# Side-chain replacements in a minibinder against a YbhB/YbcL family protein

The binder covers a surface formed by an exposed β-strand edge, the loop leading into it and several neighbouring strands. This surface mixes hydrophobic side chains with threonines and charged groups. The target is a YbhB/YbcL family Raf kinase inhibitor-like protein from Streptacidiphilus, and the binder has 64 residues. All structures and outcomes here are computed predictions, and none has been tested by experiment.

Target sequence: MHRTTVRTAALVAPLLALAGCGSSSAPAQSSTPAAITLTSSAFADSQTIPTQYTCSGTGTIPPLSWTGVPKDTAWLALYMEDTSAADLTHWYTVEIPAGTTGVTEGQQPQGHIVTTYLPPCPEGGTEDDYVFTVYALPKGYSPTKIGKVIAFDPTGLHAHAIGEGTLTGTFYRKP

Starting binder sequence: MTPEELIERLEEEFPDLFQPDNEFIVIKKGDGWEIQGKGVSKERLKNAVKQVAPDDDLKIIYED

Predicted starting complex, target first:
Amino acid sequence: MHRTTVRTAALVAPLLALAGCGSSSAPAQSSTPAAITLTSSAFADSQTIPTQYTCSGTGTIPPLSWTGVPKDTAWLALYMEDTSAADLTHWYTVEIPAGTTGVTEGQQPQGHIVTTYLPPCPEGGTEDDYVFTVYALPKGYSPTKIGKVIAFDPTGLHAHAIGEGTLTGTFYRKP
Amino acid sequence: MTPEELIERLEEEFPDLFQPDNEFIVIKKGDGWEIQGKGVSKERLKNAVKQVAPDDDLKIIYED
Repeated sequence: MHRTTVRTAALVAPLLALAGCGSSSAPAQSSTPAAITLTSSAFADSQTIPTQYTCSGTGTIPPLSWTGVPKDTAWLALYMEDTSAADLTHWYTVEIPAGTTGVTEGQQPQGHIVTTYLPPCPEGGTEDDYVFTVYALPKGYSPTKIGKVIAFDPTGLHAHAIGEGTLTGTFYRKP
Repeated sequence: MTPEELIERLEEEFPDLFQPDNEFIVIKKGDGWEIQGKGVSKERLKNAVKQVAPDDDLKIIYED
């Protein structure tokens, strides 16, 4: 009578799964500009620009105010365009002191005035949108100049800005 | 062409546009240019830019 005790050694080699680490790269910090709050005491965002600031009135420079300029700001740019008329430039001032908080009604901004205020003046019977932008620019970014000639690319301001704020006004011009 | 390249080409080809009292700006607008001038003839600016950037769309606006 043979008691056969068969001990079957099961060769179980569990493959140690190496935890596959896809290292998530630390997210590259995008140079998204800080939000500047740009306002006017004369009109609210997306509202009508009063006629006194337009070609239908005296064309007076509107009052502007802003807050939230980043502390590392070297200078400010003020830019205005008609986005309903192929982004026509209506106002452009550079080298505004970083401590500046607005534009007084009827007064030119501090800094280098590149384009004086051109009042809203859409084609008769039309309403256009006018976008005012304040850009905060870092040290080492400057407008390209040869004498009194300035080279300007609006997308360059946006791409280099460390702070940005917008205000939109509308104006309907009677036929 | 960049705005910097445009004004460098304009200064090279049309140096008389860069007299000390002449002011103008060259503004990139998509595939074209907006140019605003003070004390410079619109016709001279138009002709100069067409010579150095013949393939680009051109808009010229003067300050009042």

The binder's first strand pairs with the target backbone at I150 and F152. Its first helix and the following loop cover target residues between T144 and D153, while its second strand lies by target T89 and T115. Each mutant is built on, and compared with, the best design so far, called the working design.

## V26W and I27M

Both replacements fall in the binder's first strand. V26 makes backbone hydrogen bonds to target I150 and F152 and touches A151, while I27 rests against target T89, F152 and P154. The predicted effect is negative, and the model cannot place the mutant with confidence. Two β-branched residues, which favor strand geometry, are lost, and tryptophan adds considerable bulk. Either replacement could be responsible.

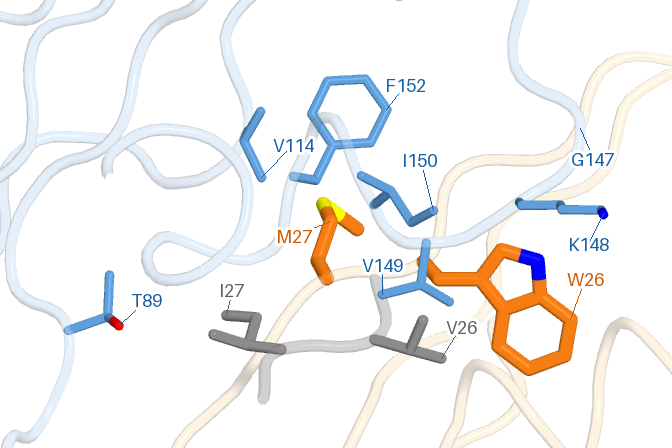
V26W and I27M near target T89, V149, I150 and F152, with old side chains in gray, new ones in orange and target residues in blue. Dashes in these pictures mark polar contacts in a single prediction; some don't hold up in repeat predictions, and the text doesn't count them.

## I27T

Binder I27, in contact with target T89, F152 and P154, becomes a smaller, partly polar threonine. The mutant comes out about level in the prediction and is not kept. T27 still reaches F152 and P154 but loses T89, and binder I7 gains a contact with target T144. A smaller β-branched side chain appears to be sufficient here.

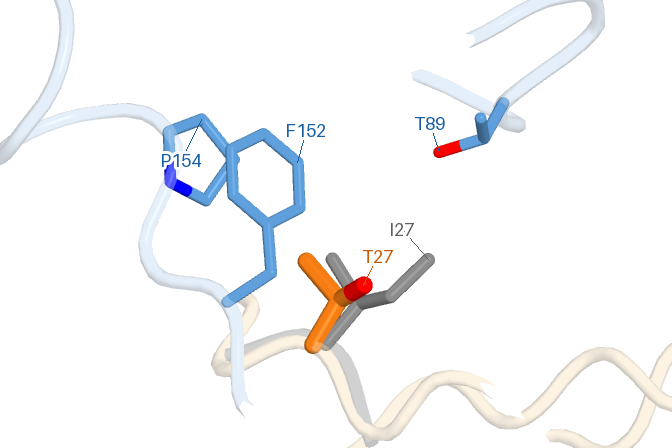
I27T beside target T89, F152 and P154.

## F18M

F18, in the loop after the binder's first helix, lies against target I146 and V149. With methionine in its place, the design is inferior by the score and has no reliable binding mode. A flexible chain probably covers these hydrophobic residues less well than a flat, rigid ring.

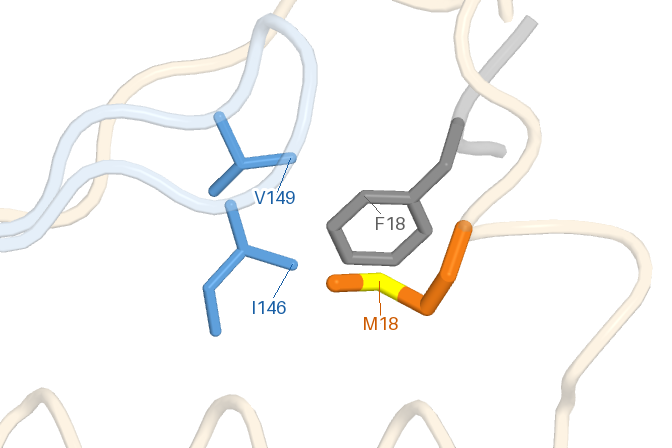
F18M with target I146 and V149.

## I7V and E34D

Each replacement shortens a binder side chain by one carbon. I7, in the first helix, touches target I146, V149 and A151; E34, in the second strand, hydrogen-bonds to the backbone and side chain of target T89. This mutant comes out behind in the prediction, with an uncertain position on the target. Lost reach at either site is a plausible cause.

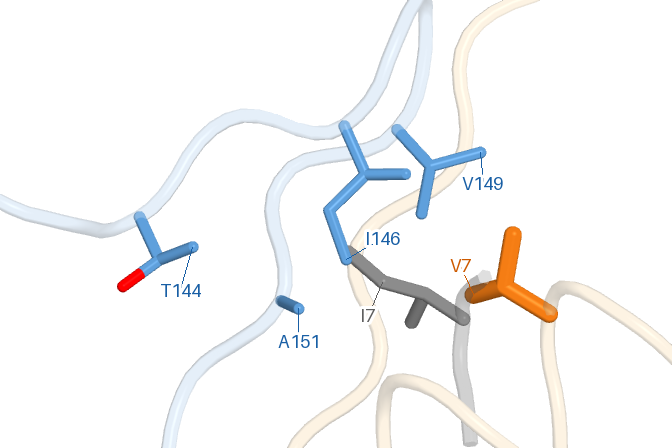
I7V among target T144, I146, V149 and A151.

## Q36I and E63K

Binder Q36, in the second strand, hydrogen-bonds to target T115 and the T89 backbone. E63, in the third strand, only grazes target T115 and T116. By the score the mutant is about equal to the working design, which stays unchanged. I36 trades the hydrogen bonds for nonpolar contact with T115, and K63 remains at the fringe. The replacements could both be neutral, or they could cancel.

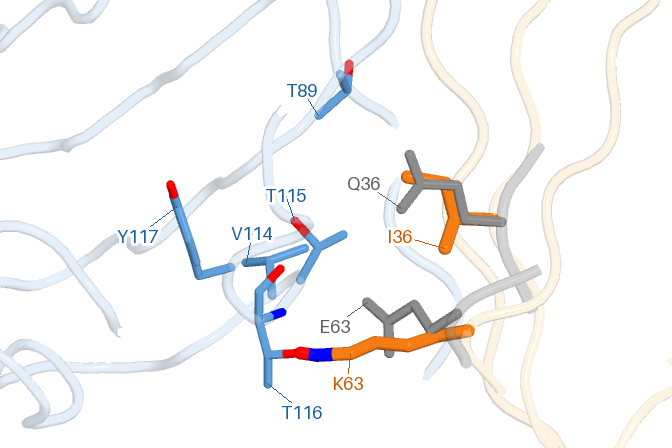
Q36I and E63K near target T89, T115 and T116.

## F18W

Tryptophan replaces the binder phenylalanine that covers target I146 and V149. The predicted effect is negative, and no trustworthy arrangement of the complex emerges. Since both a larger ring and a flexible chain fall short, the position seems to need the size and shape of phenylalanine, beyond simple hydrophobicity.

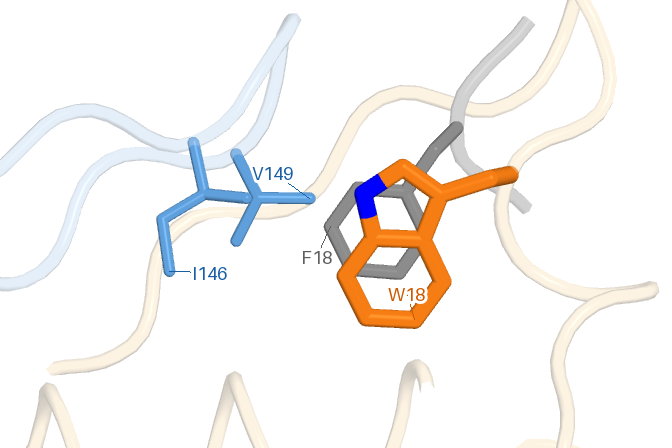
F18W next to target I146 and V149.

## E63K

The charge reversal at binder E63, which hardly reaches target T115 and T116, is now made alone. It comes out ahead in the prediction and enters the working design. K63 hydrogen-bonds to the backbone and side chain of T116, and binder E34 settles against target L88 and T89. Lysine's length and donor group probably suit the oxygens of T116. The comparison also suggests that Q36I offset this benefit earlier.

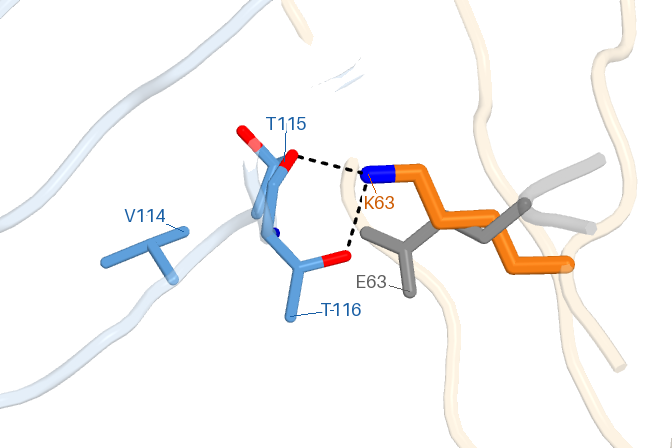
E63K alongside target V114, T115 and T116.

## P3R and K29R

Binder P3, at the start of the first helix, touches target A151, F152 and D153. K29, in the first strand, forms a salt bridge with target E81 and hydrogen bonds to Y79, T89 and the D87 backbone. The double mutant is far inferior by the score, and its placement is unreliable. Arginine keeps the charge at position 29, but its broad tip may not fit among these partners. The added bulk at position 3 could equally be at fault.

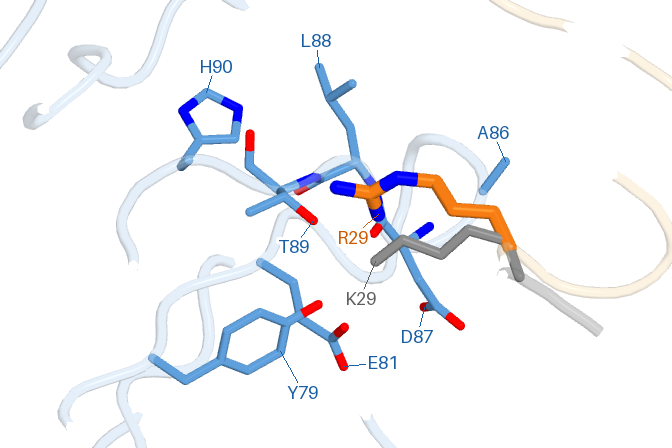
K29R, laid onto the earlier design's pose, among target Y79, E81, D87 and T89.

## K29M

Methionine keeps much of the shape of binder K29 but lacks the amino group that engages target Y79, E81, D87 and T89. The predicted effect is strongly negative, leaving the complex without a dependable model. Because this replacement stands alone, it points to the charged, hydrogen-bonding tip as a main anchor. A nonpolar side chain would leave that cluster of oxygens unpartnered.

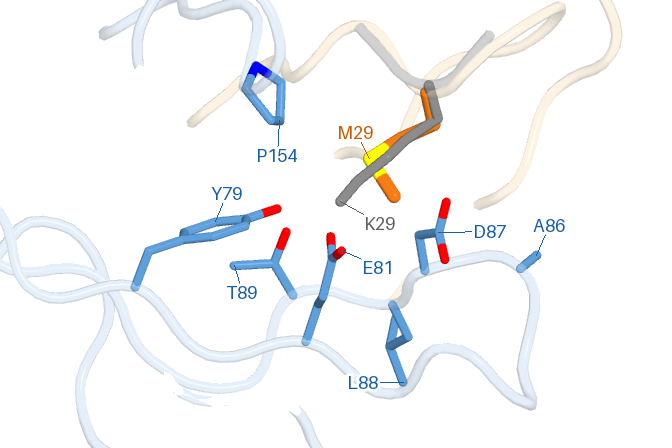
K29M, laid onto the earlier design's pose, with target Y79, E81, D87 and T89.

## P3A and I25V

Binder P3 contacts target A151, F152 and D153, and I25, in the first strand, contacts target V114, I150 and F152. With both made smaller, the mutant comes out far ahead in the prediction and becomes the working design.

A3 retains contact with A151, and V25 with V114 and I150. Binder V26 no longer touches A151, and the hydrogen bonds from binder E4 to target T144 and from K63 to the T116 backbone disappear. These losses do not explain the gain. Smaller side chains may let the proteins seat more comfortably, but neither replacement can be credited alone.

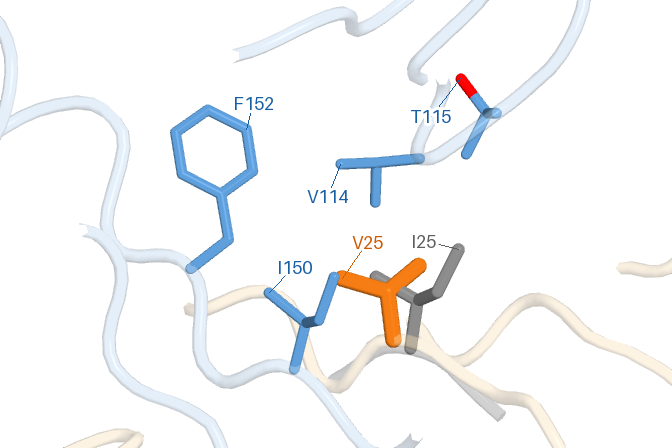
I25V near target V114, I150 and F152.

## E8F and K28F

E8, in the binder's first helix, just brushes target I146. K28, in the first strand, lies against target D153 and shares a backbone hydrogen bond with F152. Making both phenylalanine puts the mutant far behind in the prediction, with no well-defined docking. A hydrophobic ring is probably a poor neighbour for acidic D153 compared with lysine, though F8 may contribute too.

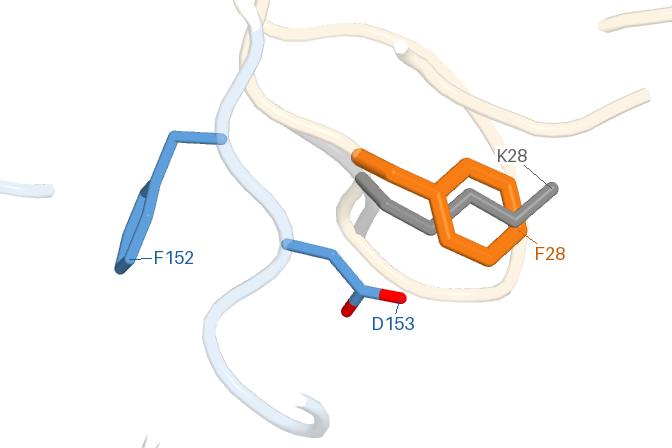
K28F beside target F152 and D153.

## A3S and V25L

Binder A3 touches target A151, while V25 sits against target V114 and I150. For serine and leucine at these positions, the predicted effect is strongly negative. The new residues touch the same partners, so the contacts offer no explanation. Serine's polarity next to A151 may be unfavorable, or leucine, larger and not β-branched, may fit the strand less well.

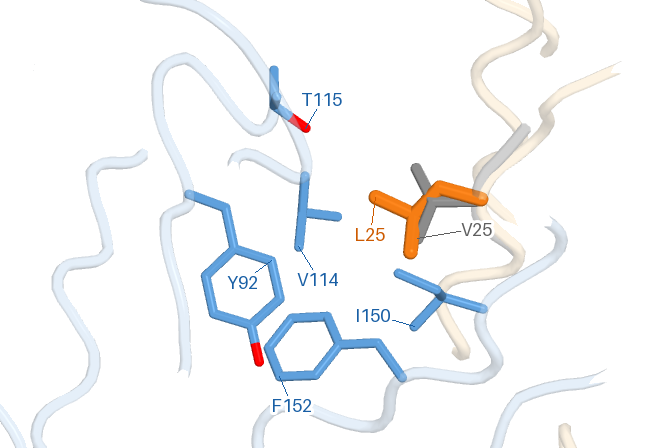
V25L with target V114, I150 and F152.

## E11D and E34M

E11, in the binder's first helix, leans on target I146, and E34 hydrogen-bonds to the backbone and side chain of target T89. The mutant proves far inferior by the score and cannot be positioned reliably. Methionine cannot reproduce the carboxylate's hydrogen bonds, while aspartate is shorter than glutamate and less suited to a helix. Either could account for the drop.

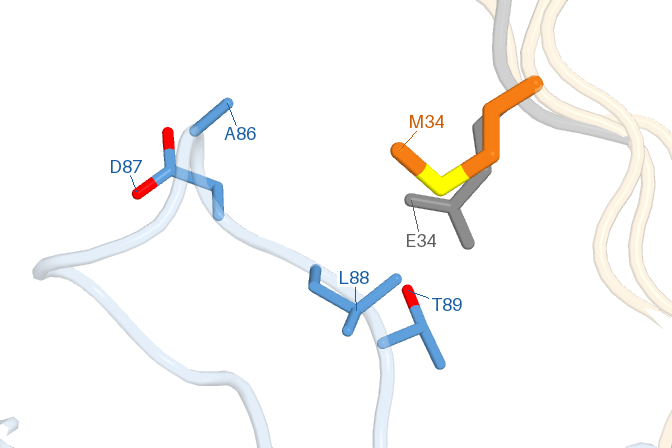
E34M near target D87, L88 and T89.

## V26W and K29T

Binder V26 pairs through its backbone with target I150 and F152, and K29 reaches target Y79, E81, D87 and T89. The predicted effect of replacing both is large and negative, and the binding mode is uncertain. Threonine is uncharged and probably too short for the lysine's partners, consistent with K29M. Tryptophan may add to the damage, but it has not been tested alone.

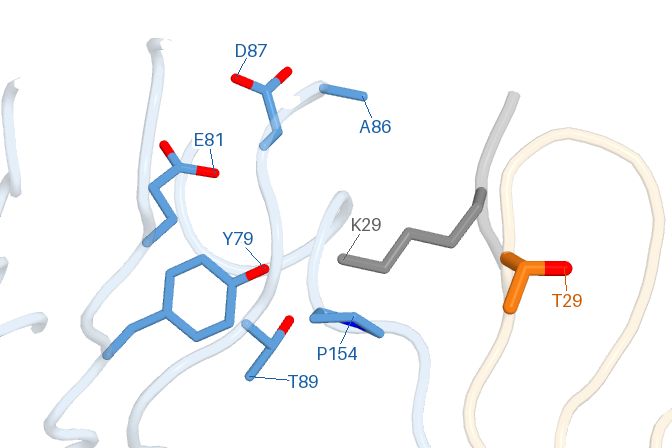
K29T among target Y79, E81, D87 and T89.

## F24I and E34Y

F24, just before the binder's first strand, touches target V149 and makes a backbone hydrogen bond to I150. E34 is hydrogen-bonded to target T89. The pair comes out far behind in the prediction, without a credible placement. Tyrosine may be too bulky to take over from glutamate, or isoleucine may disturb the entry to the strand. Every mutant that alters E34 has lost ground, though always with a second replacement present.

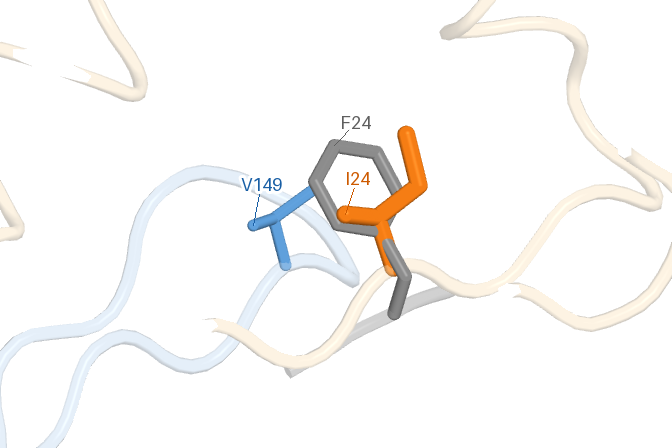
F24I next to target V149.

## E11H and Q36H

Binder E11 contacts target I146, while Q36 touches target T115 and hydrogen-bonds to the T89 backbone. The double histidine mutant is superior by the score, and both replacements are carried forward. H11 stays against I146, H36 lies against T89 and T115 without the hydrogen bond, and binder K63 regains its bond to the T116 backbone. A flat, polar ring may cover these partly nonpolar sites well, although the two contributions cannot be separated.

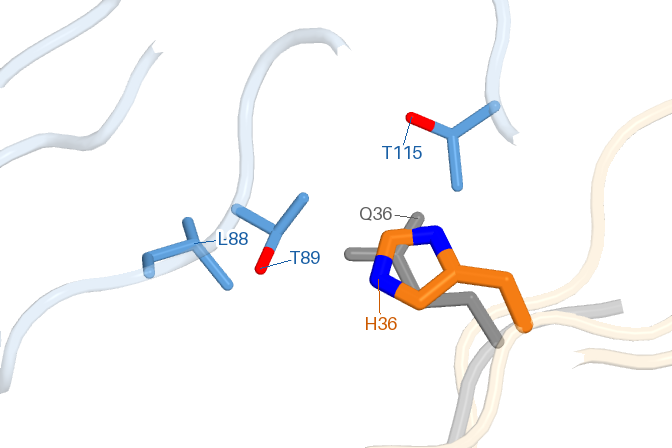
Q36H beside target L88, T89 and T115.

## F24S and Y62M

Binder F24 rests on target V149 and is bonded through its backbone to I150. Y62, in the third strand, has no consistent contact with the target. The predicted effect is positive, and this mutant becomes the working design.

S24 keeps the backbone bond, and M62 remains off the interface. Binder N22 now touches V149, while I7 exchanges V149 for target K145. Binder E4 comes close to the like-charged target D153, and K63 loses its bond to the T116 backbone. The ring at position 24 appears dispensable, but these mixed changes do not explain the gain, which could come from either replacement.

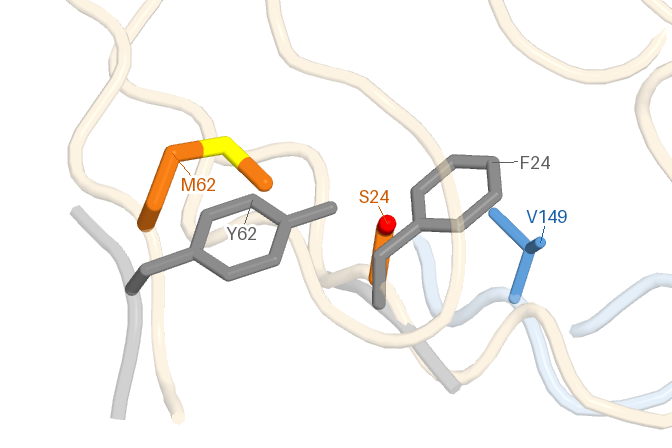
F24S and Y62M, shown with target V149.

## N22S and S24L

In the binder loop, N22 touches target V149 and S24 makes the backbone bond to target I150. The mutant falls far behind in the prediction. L24 contacts V149 and adds a backbone bond to target K148, which S22 scarcely reaches. Binder P20 also bonds to K148 and I7 moves from K145 back to V149, but binder E23 loses its salt bridge with K148. The loop seems to rearrange at a cost that the new hydrogen bonds do not repay.

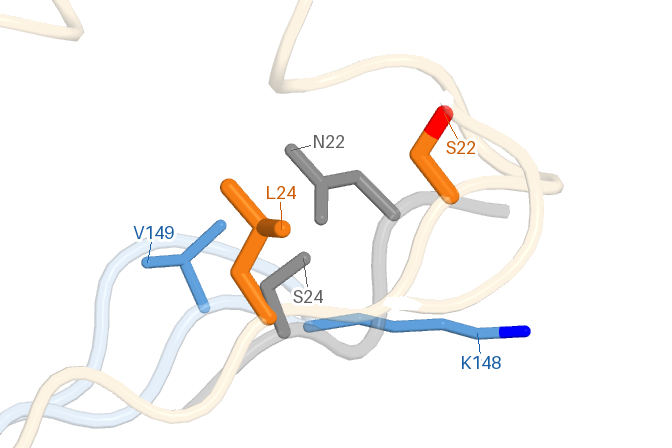
S24L and N22S near target K148 and V149.

## E4D and S24F

Binder E4 touches target T144 and lies near acidic D153, while S24 pairs with the target I150 backbone. With aspartate and phenylalanine in their places, the predicted effect is neutral, and the mutant is not kept. D4 hydrogen-bonds to T144, and F24 and I7 regain V149. The binder contacts from N22 to V149, I7 to K145 and H36 to T89 are lost. Gains and losses may simply balance.

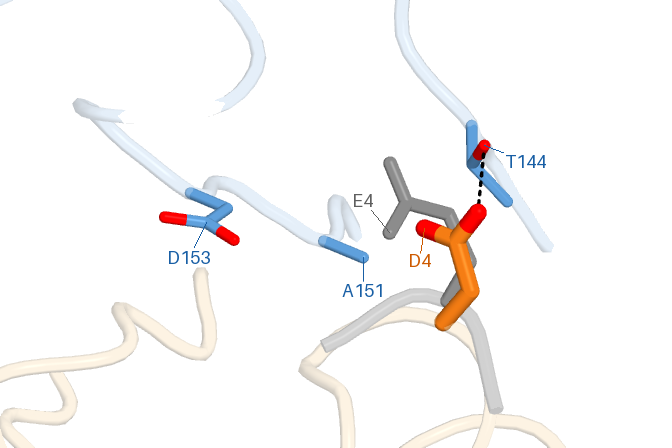
E4D with target T144, A151 and D153.

## The resulting design

The best design overall carries P3A, E11H, F24S, I25V, Q36H, Y62M and E63K. It is far superior to the starting binder by the score, and its interface is predicted with confidence.

Final binder sequence: MTAEELIERLHEEFPDLFQPDNESVVIKKGDGWEIHGKGVSKERLKNAVKQVAPDDDLKIIMKD

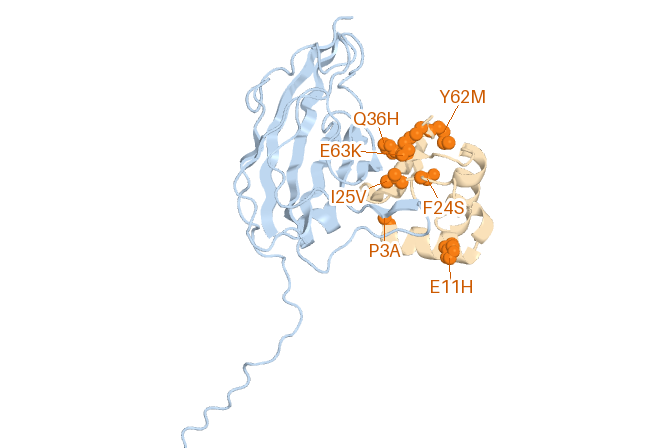
The final complex, with the target in pale blue, the binder in pale orange and side chains that differ from the start as orange spheres.

## What the predictions favor on this target

The predictions favor a binder whose positions 24, 26 and 28 pair through the backbone with target I150 and F152. Modest β-branched side chains suit this strand: valine at 25 against target V114 and I150, valine at 26, and isoleucine or threonine at 27 against target F152 and P154. Serine or phenylalanine is acceptable at 24.

The clearest side-chain preferences are lysine at binder position 29, for the polar site around target E81, and phenylalanine at 18, over target I146 and V149. Lysine at 63 helps when introduced alone, although its hydrogen bonds to target T116 do not persist in the final model. Evidence from paired replacements supports alanine at 3, isoleucine at 7, histidine at 11 and 36, and glutamate at 34 facing target T89.

The predictions argue against removing the charge at binder position 29 or putting methionine or tryptophan at 18. Less certainly, they disfavor added bulk at 3, 25, 26 and 28, any of the replacements tried for E34, and loop changes that break the salt bridge between binder E23 and target K148. Additional contacts alone do not ensure stronger predicted binding.